Designing an antibody Fv against a Halobacterial output domain-containing protein

The target was a Halobacterial output domain-containing protein from Halorubrum, with this sequence: MCADTFGVGIHLTDTELQFVVHVPSDVDSGWTDPEAFQSLVAETVWDLLDQQAVLGTIAERFEAETTVTLGTVTLESDGTVVSHELNPPTSTPEDETE

The starting Fv, numbered sequentially along each of its heavy and light chains, was: VH: QVQLQESGPGLVKPSETLSLTCTVSGFPVNHYSGHWVRQAPGKGLEWLGVIRPSGNTDYNTPFTSRLTISVDTSKNQFSLKLSSVTAADTAVYYCARSDFLYLAHWGQGTLVTVSS VL: EIVLTQSPDFQSVTPKEKVTITCRASQSIILLLHWYQQKPDQSPKLLIKHAKTLLSGIPSRFSGSGSGTDFTLTINSLEAEDAATYYCQQSFSNSLTFGQGTKLEIK

A model of the two together, with the target as the first chain:
Amino acid sequence: MCADTFGVGIHLTDTELQFVVHVPSDVDSGWTDPEAFQSLVAETVWDLLDQQAVLGTIAERFEAETTVTLGTVTLESDGTVVSHELNPPTSTPEDETE
Amino acid sequence: QVQLQESGPGLVKPSETLSLTCTVSGFPVNHYSGHWVRQAPGKGLEWLGVIRPSGNTDYNTPFTSRLTISVDTSKNQFSLKLSSVTAADTAVYYCARSDFLYLAHWGQGTLVTVSS
Amino acid sequence: EIVLTQSPDFQSVTPKEKVTITCRASQSIILLLHWYQQKPDQSPKLLIKHAKTLLSGIPSRFSGSGSGTDFTLTINSLEAEDAATYYCQQSFSNSLTFGQGTKLEIK
């Protein structure tokens, strides 16, 4: 069983905040339920990031119809996290210390 | 077919530990976050906590000193222990599975009564 | 902690009328607000996710609206089977919270 690397992001619309997963087209794992898989990736990312801080920053800084990249995660087919490279948006220059 | 089923004693004595198990089928327990929610008779829903695929937990603040949620992947189960119970802990206890933190799948609930 | 306050706590309603239930969050939760229906002696049932998105199999008479702090669940033509308690729930925080509930009864 090989690990696969997935790109992850947040797409903001006027009506939804969507967790976006870029699934490699050549993934040949035991994934039989795309919703279960997408949910696992999302749950893994939010276990690794401070959800409230990230979503608050996105809501404050980004306009609707924008996809905000969070980075990548590498998972085995059983859901084991092999590695991750997450770089969520952070505070603006307006958070400068005086 | 996704199913969740609570099991455990329906009667617990004050000061003892309430212990419940959620047996899941139709999905691996370590691929989704498992939640515990309770409802005192005639009252609203109260979120207790969650165990994530990583095994990490978050507990609702009033319960942080008394609550333990754990997982047993070999049995496809996750469990709740609530220590030092009182009559205020009498409630129907639900287990639930989240998909991106909304609770789409629920167990049927089990009543736990705390009484001497 | 993010507090969700529903209004009203209780409403006696007439079939075929429009019913509106509100949920107010103590801080912005963007659109990470979900609505549940609970009938007597049943588990809660998810109706709406992300404030506005109906789940599959939910009747179109249910709709949701709002963002930020103010959210609304609407039942456009109430049916007798809609008598239940309705809860809002936020998922903006890792610590989930529910509103206190709104009970609808048929007049």
């Amino acid at each position: 069983m090989c690990a696969d690397t997935f790109g992850v992001g947040i797409h903001l619309t006027d009506t939804e905040l969507q967790f976006v997963v870029h699934v490699p087209s050549d993934v040949d794992s035991g994934w039989t339920d795309p919703e279960a898989f997408q949910s696992l990736v999302a749950e893994t990312v939010w276990d690794l990031l401070d959800q409230q801080a990230v979503l608050g920053t996105i809501a404050e800084r980004f306009e609707a119809e924008t996809t905000v990249t969070l980075g990548t995660v590498t998972l085995e087919s059983d859901g084991t996290v092999v590695s991750h490279e997450l770089n969520p948006p952070t505070s603006t220059p307006e958070d400068e210390t005086e | 077919q996704v199913q969740l089923q609570e099991s455990g004693p329906g009667l617990v004595k004050p000061s003892e530990t309430l212990s419940l198990t959620c047996t899941v089928s139709g999905f691996p327990v370590n691929h989704y976050s498992g939640h515990w929610v309770r409802q005192a008779p005639g009252k609203g829903l109260e979120w207790l906590g969650v165990i994530r695929p990583s095994g990490n937990t978050d507990y609702n603040t009033p319960f942080t000193s008394r609550l333990t949620i754990s997982v047993d992947t070999s049995k496809n189960q996750f469990s709740l222990k609530l220590s030092s119970v009182t009559a205020a802990d009498t409630a129907v206890y639900y287990c639930a599975r989240s998909d991106f933190l909304y609770l789409a799948h629920w167990g049927q609930g089990t009543l736990v009564t705390v009484s001497s | 902690e993010i507090v969700l306050t529903q209004s009203p706590d209780f409403q006696s309603v007439t079939p075929k009328e429009k019913v509106t239930i509100t949920c107010r969050a103590s801080q912005s939760i963007i659109l990470l607000l979900h609505w549940y229906q609970q009938k007597p002696d049943q588990s809660p049932k998810l109706l709406i996710k992300h404030a506005k998105t109906l789940l599959s199999g939910i009747p179109s008479r249910f709709s949701g609206s709002g963002s930020g702090t103010d959210f609304t669940l609407t039942i456009n033509s109430l049916e007798a089977e809609d008598a239940a308690t309705y809860y809002c729930q936020q998922s903006f925080s890792n610590s989930l919270t529910f509103g206190q509930g709104t009970k609808l009864e048929i007049k």

All structures and binding outcomes here were computed predictions, and none was checked by experiment.

The first variant put tyrosine in place of light Phe92, and predicted binding was greatly reduced. This CDR-L3 phenylalanine had rested against Gln52, Leu55 and Gly56 on a target helix, while its backbone hydrogen-bonded to target Gln51. Tyrosine adds only a hydroxyl, which may have been hard to accommodate in this setting, but the variant could not be placed reliably on the target, so the cause remained uncertain.

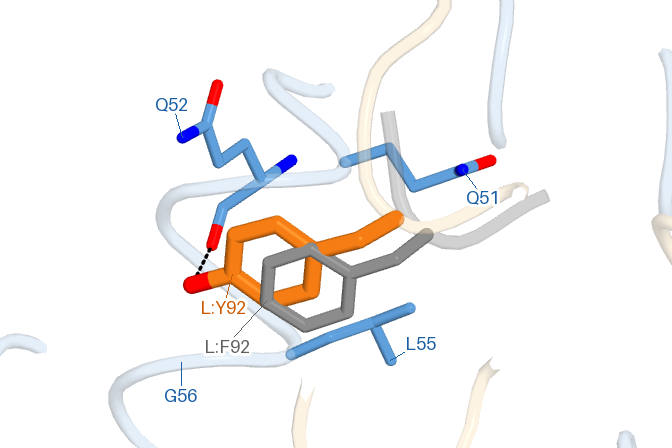
Tyrosine in place of light Phe92, with the old side chain in gray, the new one in orange, and target Gln51, Gln52, Leu55 and Gly56 in blue. Only one of the repeated predictions is pictured each time, with dashes for its possible hydrogen bonds; a bond that most other predictions lack is treated as absent in the text.

Tyrosine in place of light Ser91 left predicted binding essentially unchanged. Both residues hydrogen-bonded to target Gln51 through their backbone. A main-chain bond does not require a particular side chain, which probably explained why so large a difference in size mattered so little. The starting design was retained.

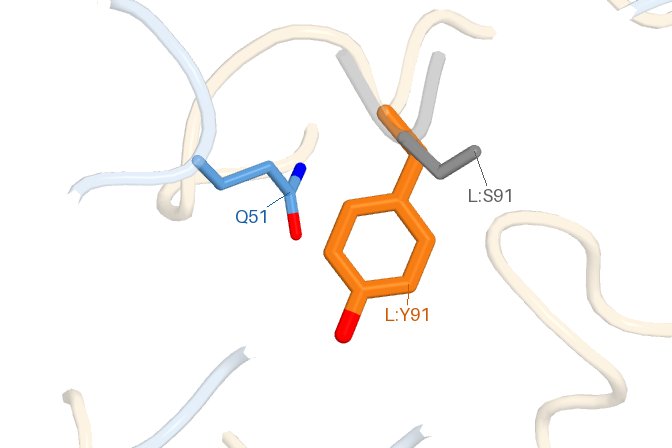
Tyrosine in place of light Ser91, beside target Gln51.

Next came lysine in place of heavy Ser33, a change predicted to be very harmful. The CDR-H1 serine had hydrogen-bonded to Glu43 on a target helix, and with lysine no dependable complex emerged. Although lysine complements glutamate in charge, it is far longer than serine and may not have fitted among the surrounding residues of this design.

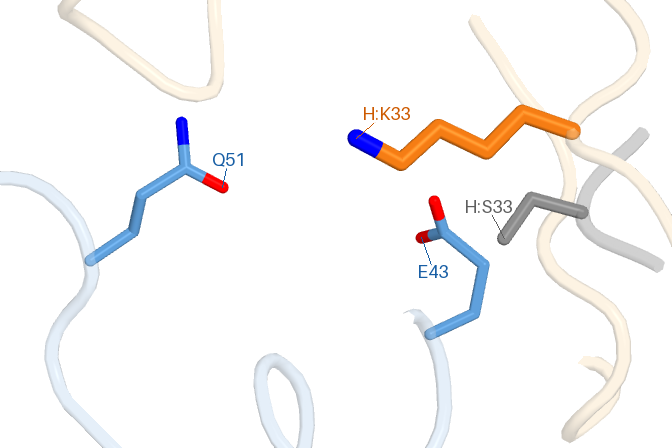
Lysine in place of heavy Ser33, with target Glu43 and Gln51.

With asparagine in place of heavy Arg52, predicted binding was sharply reduced. The arginine, in CDR-H2, had lain against target Asp47. The variant's position on the target was too uncertain to read new contacts from, but a short, neutral side chain plausibly suited the acidic patch around target Glu43 and Asp47 less well than a long, positive one.

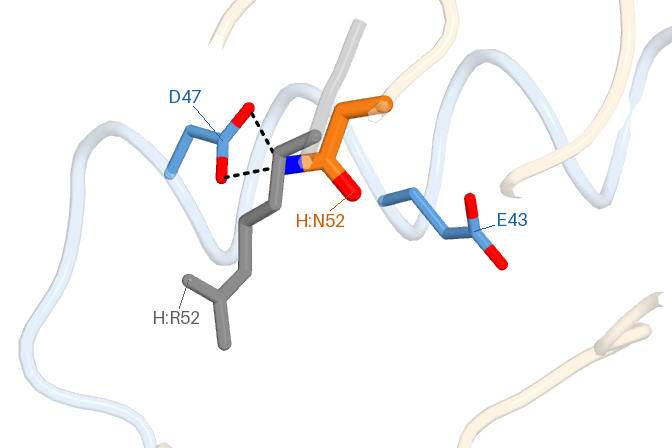
Asparagine in place of heavy Arg52, near target Glu43 and Asp47.

Glycine in place of heavy Ser98 improved predicted binding. This CDR-H3 position gave up a hydrogen bond to target Glu43 and now only grazed target Ser39, while heavy Arg52 gained a salt bridge to Glu43. Removing the serine side chain may have freed the glutamate for a charged partner, a reminder to judge a lost bond by what replaces it. This variant became the best design so far, and Gly98 was carried forward.

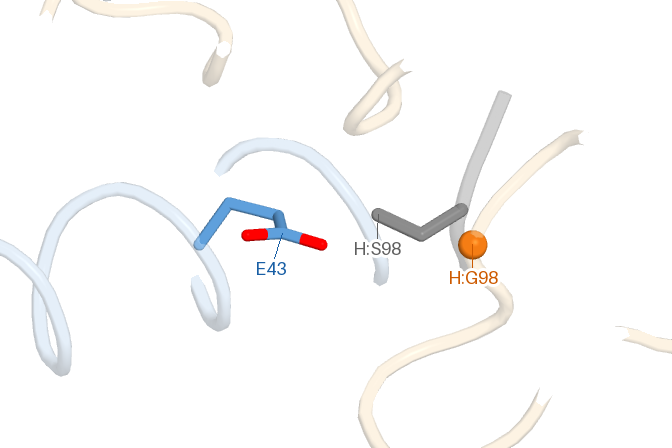
Glycine in place of heavy Ser98, with target Glu43.

The following variant combined methionine in place of heavy Phe100 with glutamine in place of heavy Leu101, and together they were predicted to be very harmful. The CDR-H3 phenylalanine had packed against target Phe19 and Trp46, whereas methionine merely brushed target Phe19, Ser39, Ala42 and Glu43. Position 101 scarcely met target Gln51 in either form. Heavy Pro28 and His31 also lost contacts, and gains on the light chain did not compensate. Lost aromatic packing was the likeliest cause, though the two changes were not separated.

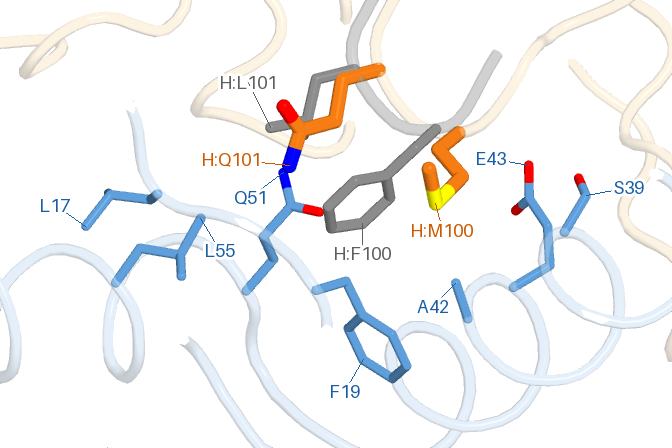
Methionine in place of heavy Phe100 and glutamine in place of heavy Leu101, among target Leu17, Phe19, Ser39, Ala42, Glu43, Gln51 and Leu55.

Tyrosine in place of light Phe92, now in the design carrying heavy Gly98, greatly reduced predicted binding. The tyrosine stayed against target Gln52 and Gly56 and added a hydrogen bond to the Gln52 backbone, but it lost target Leu55, which light Ile30 picked up. The new bond evidently did not repay whatever was lost as the ring changed its seating.

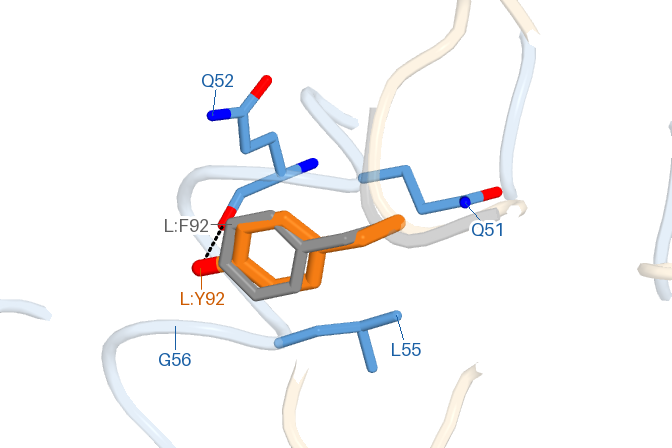
Tyrosine in place of light Phe92, alongside target Gln51, Gln52, Leu55 and Gly56.

Tyrosine in place of heavy Phe100 was predicted to be harmless but no real help. The ring kept target Phe19 and Trp46, reached target Leu17 and Ala42, and hydrogen-bonded to Trp46. Light Ile30 and Ser93 gained contacts too. However, heavy Pro28 and His31 came away from target Ala36, and His31 lost its backbone hydrogen bond to target Ser39. Gains and losses may have cancelled, and the change was not kept.

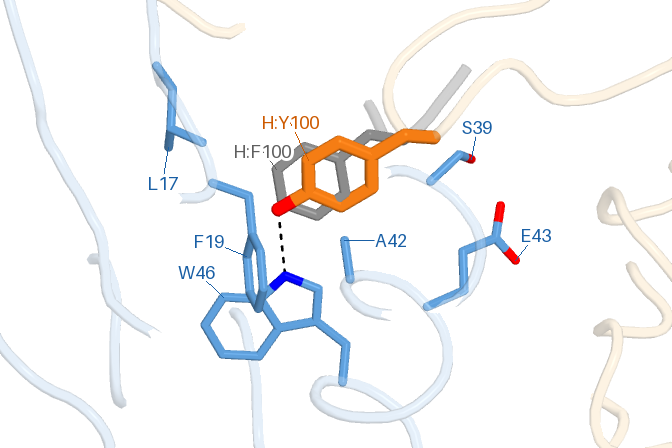
Tyrosine in place of heavy Phe100, with target Leu17, Phe19, Ser39, Ala42, Glu43 and Trp46.

When aspartate stood in place of light Leu32, predicted binding was severely reduced. The CDR-L1 leucine had made a hydrophobic contact with Leu17 on a target strand. No trustworthy arrangement was found for the variant, but a carboxylate is costly to strip of water and would presumably have been a poor partner for that leucine.

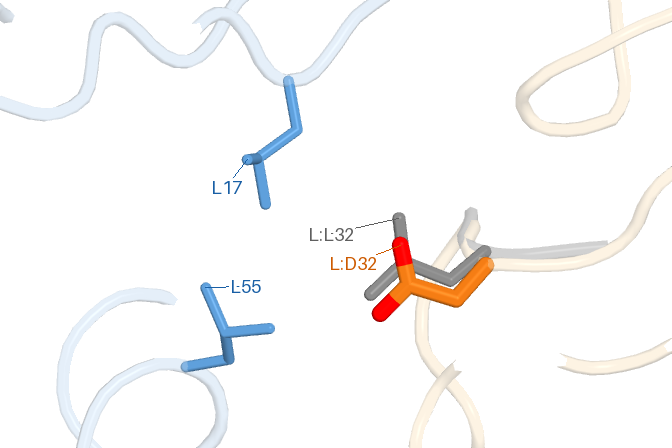
Aspartate in place of light Leu32, superimposed on the earlier design's pose near target Leu17 and Leu55.

Serine in place of heavy Gly98, paired with serine in place of light Asn94, reduced predicted binding. Heavy Ser98 recovered its hydrogen bond to target Glu43, while light position 94 remained at the fringe of target Gln51. Some contacts appeared elsewhere, but heavy Pro28 and His31 lost their hold around target Ala36 and Ser39. The result agreed with the earlier preference for glycine at heavy position 98, although a share for the light-chain change could not be excluded.

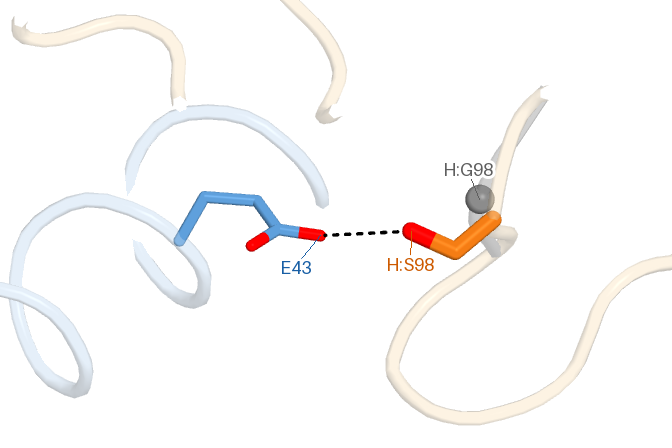
Serine in place of heavy Gly98, beside target Glu43.

Another pairing, lysine in place of heavy Pro53 and tyrosine in place of light Phe92, was predicted to be highly harmful. The CDR-H2 proline had sat against target Leu40 and Glu43, and the phenylalanine against target Gln52, Leu55 and Gly56. The variant yielded no reliable binding geometry. Losing proline may have loosened the loop, but the tyrosine alone had already been very harmful in this background, so the lysine's effect was unknown.

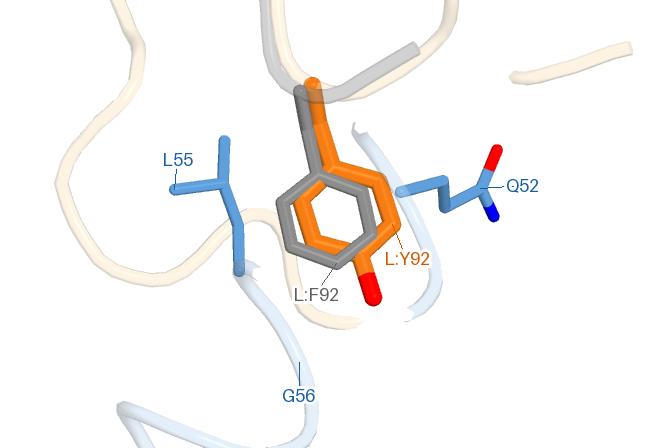
Tyrosine in place of light Phe92, overlaid on the earlier design's pose with target Gln52, Leu55 and Gly56.

Predicted binding was reduced by phenylalanine in place of heavy Tyr32. The CDR-H1 tyrosine had leaned on target Ala36 and Ser39 and hydrogen-bonded to the Ala36 backbone. Phenylalanine preserved the packing and extended it to target Glu35, but lost the bond. Since the two residues differ only by a hydroxyl, that bond seemed to be worth more than the added packing.

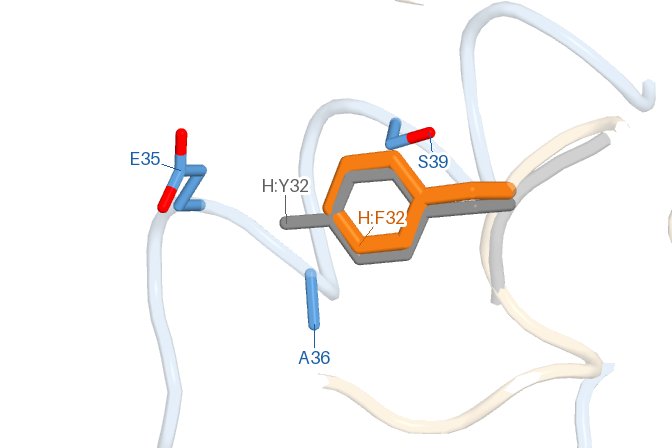
Phenylalanine in place of heavy Tyr32, with target Glu35, Ala36 and Ser39.

Valine in place of heavy Tyr32 was predicted to be very harmful, and the Fv could no longer be positioned with confidence. Short and branched, valine offers neither the hydroxyl nor the broad ring that had covered target Ala36 and Ser39. Taken with the phenylalanine variant, this suggested that both parts of the tyrosine contributed.

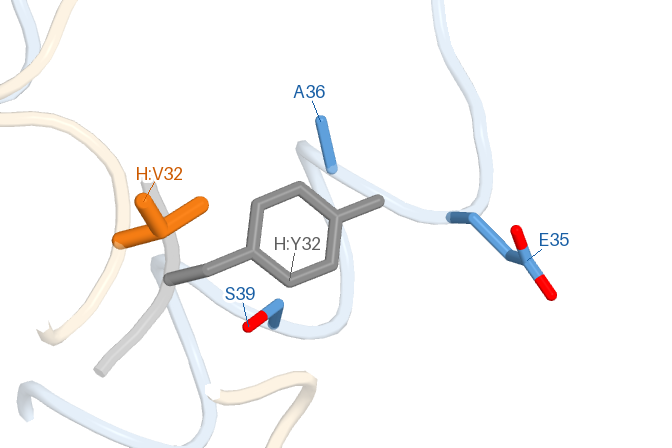
Valine in place of heavy Tyr32, near target Glu35, Ala36 and Ser39.

The next variant had lysine in place of heavy Ser33 and lysine in place of light Thr53, and its predicted binding was improved. Heavy Lys33 lay along target Glu43 and replaced the serine's hydrogen bond with a salt bridge. In CDR-L2, light Lys53 packed against target Thr15, whose backbone the threonine had hydrogen-bonded. Binder leucines gained contacts with target Leu17 and Leu55, while heavy Asn56 let go of target Asp47.

Heavy Lys33 had been very harmful in the starting design, so its effect appeared to depend on context. Heavy Gly98 may have made room near Glu43, or the light-chain lysine may have supplied the benefit, and neither lysine could be credited alone. Both joined Gly98 in the best design so far.

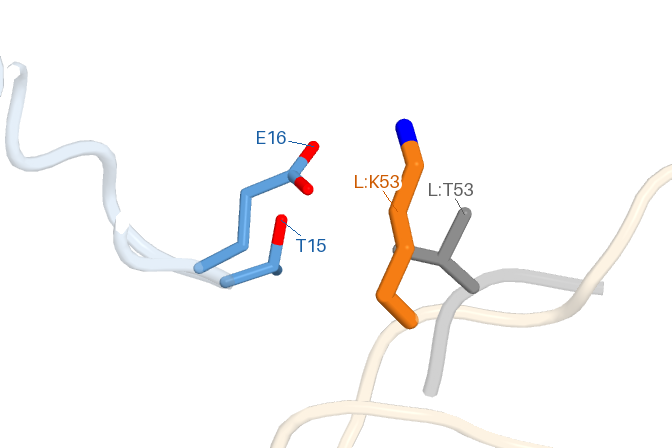
Lysine in place of light Thr53, beside target Thr15 and Glu16.

In this new background, tyrosine in place of light Phe92 left predicted binding about unchanged. Either ring rested on target Gln52 and Gly56, and the variant gained a salt bridge between heavy Arg97 and target Glu35. Here the phenylalanine was no longer packed against target Leu55, so tyrosine perhaps had less to disturb than before, or the new bridge offset its cost. Phenylalanine was retained.

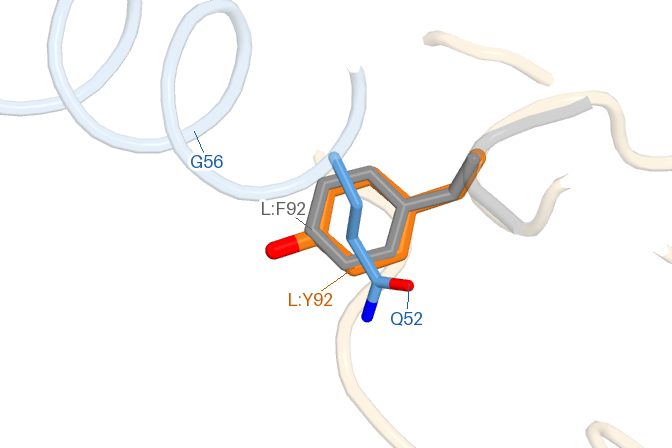
Tyrosine in place of light Phe92, with target Gln52 and Gly56.

Glutamine in place of light Asn94 was predicted to be roughly neutral. The longer CDR-L3 side chain settled against target Gln51, which asparagine had hardly reached, and heavy Arg52 moved its salt bridge from target Glu43 to Asp47. A modest edge contact and an exchange of acidic partners apparently added little, and the change was left behind.

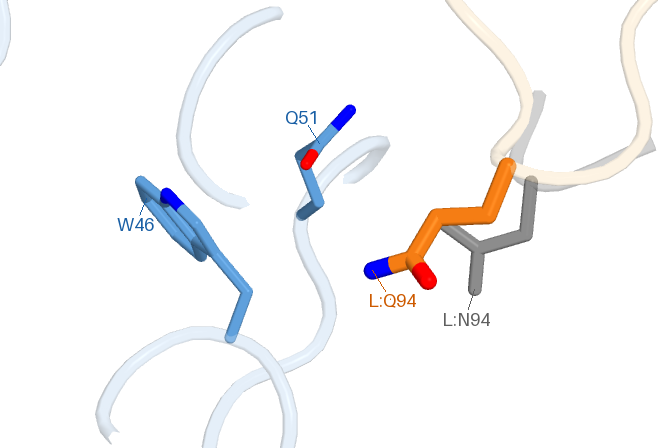
Glutamine in place of light Asn94, near target Trp46 and Gln51.

Glycine in place of heavy Asn30, together with glycine in place of heavy Arg52, greatly reduced predicted binding. Position 30 only skimmed target Leu40 before and after. Position 52 lost its salt bridge to target Glu43 and was left in faint contact with Asp47. Elsewhere, light Lys49 lost a salt bridge to target Glu16, and hydrophobic contacts shifted. Removal of the arginine was the likelier cause, given the earlier asparagine variant, though added loop flexibility could also have contributed.

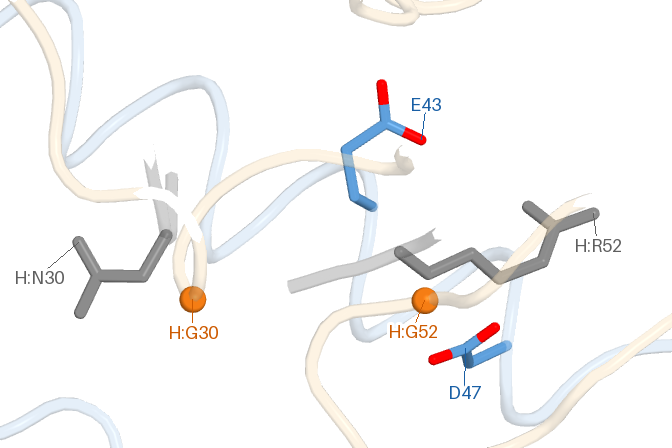
Glycines in place of heavy Arg52 and Asn30, with target Glu43 and Asp47.

Tryptophan in place of heavy Phe100 was predicted to be helpful. Phenylalanine had packed against target Phe19 and Trp46. The larger indole kept these, spread onto target Ile10, Leu17, Gln18 and Leu55, and hydrogen-bonded to target Gln51. Heavy Leu101 and light Leu32 gave up their own contacts with Leu55. Tryptophan seemed to fill the largely hydrophobic space between the target's strands and helices more completely than phenylalanine, tyrosine or methionine had, and it was kept.

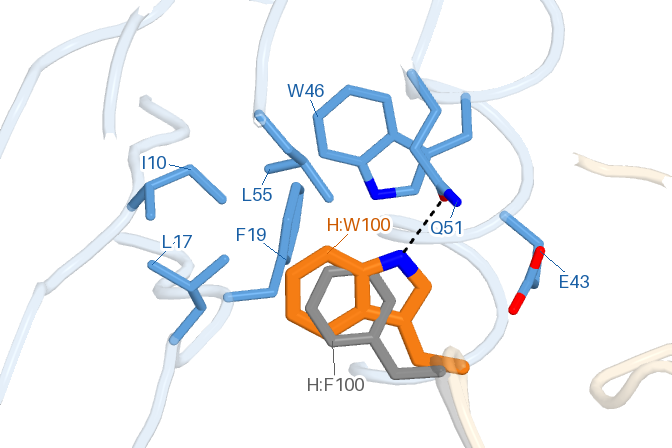
Tryptophan in place of heavy Phe100, among target Ile10, Leu17, Phe19, Glu43, Trp46, Gln51 and Leu55.

The best design overall therefore carried heavy Lys33, Gly98 and Trp100, along with light Lys53. Its predicted binding was greatly improved over the start, and its interface was modelled with confidence. Its sequence was: VH: QVQLQESGPGLVKPSETLSLTCTVSGFPVNHYKGHWVRQAPGKGLEWLGVIRPSGNTDYNTPFTSRLTISVDTSKNQFSLKLSSVTAADTAVYYCARGDWLYLAHWGQGTLVTVSS VL: EIVLTQSPDFQSVTPKEKVTITCRASQSIILLLHWYQQKPDQSPKLLIKHAKKLLSGIPSRFSGSGSGTDFTLTINSLEAEDAATYYCQQSFSNSLTFGQGTKLEIK

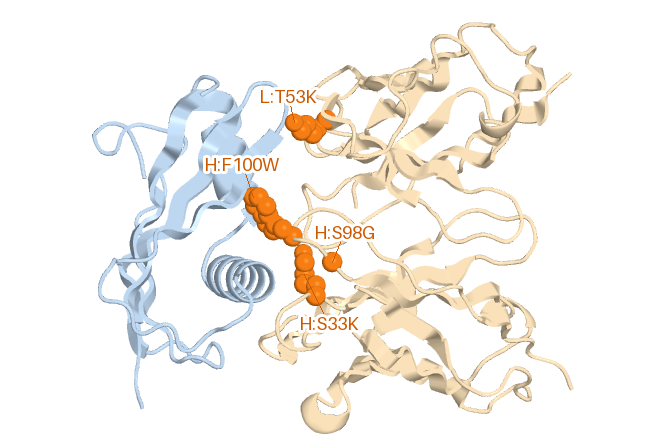
The whole final complex, with the target in pale blue, the binder in pale orange, and the side chains that differ from the start as orange spheres.

Taken together, the predictions favored a large aromatic residue at heavy position 100, with tryptophan the best of those tried, against the hydrophobic patch around target Leu17, Phe19, Trp46 and Leu55. Beside it, they favored positive side chains facing the target's acids. In the final model, heavy Lys33 and Arg52 both paired with target Glu43, and light Lys49 and Lys53 with target Glu16. Glycine was preferred to serine at heavy position 98, and heavy Lys33 was favorable only in the company of that glycine and light Lys53.

Along the target's helices, the predictions favored tyrosine at heavy position 32, for both ring and hydroxyl, and phenylalanine at light position 92, where tyrosine was at best neutral. Heavy Pro28, His31, Pro53 and Ser54 and light Ile30 and Leu31 supplied further contacts but were never changed on their own, while light positions 91 and 94 tolerated the single changes tried. The changes to avoid, by these predictions, were removing heavy Arg52, shrinking heavy Tyr32, putting a negative charge at light Leu32 and, probably, giving up the aromatic ring at heavy position 100.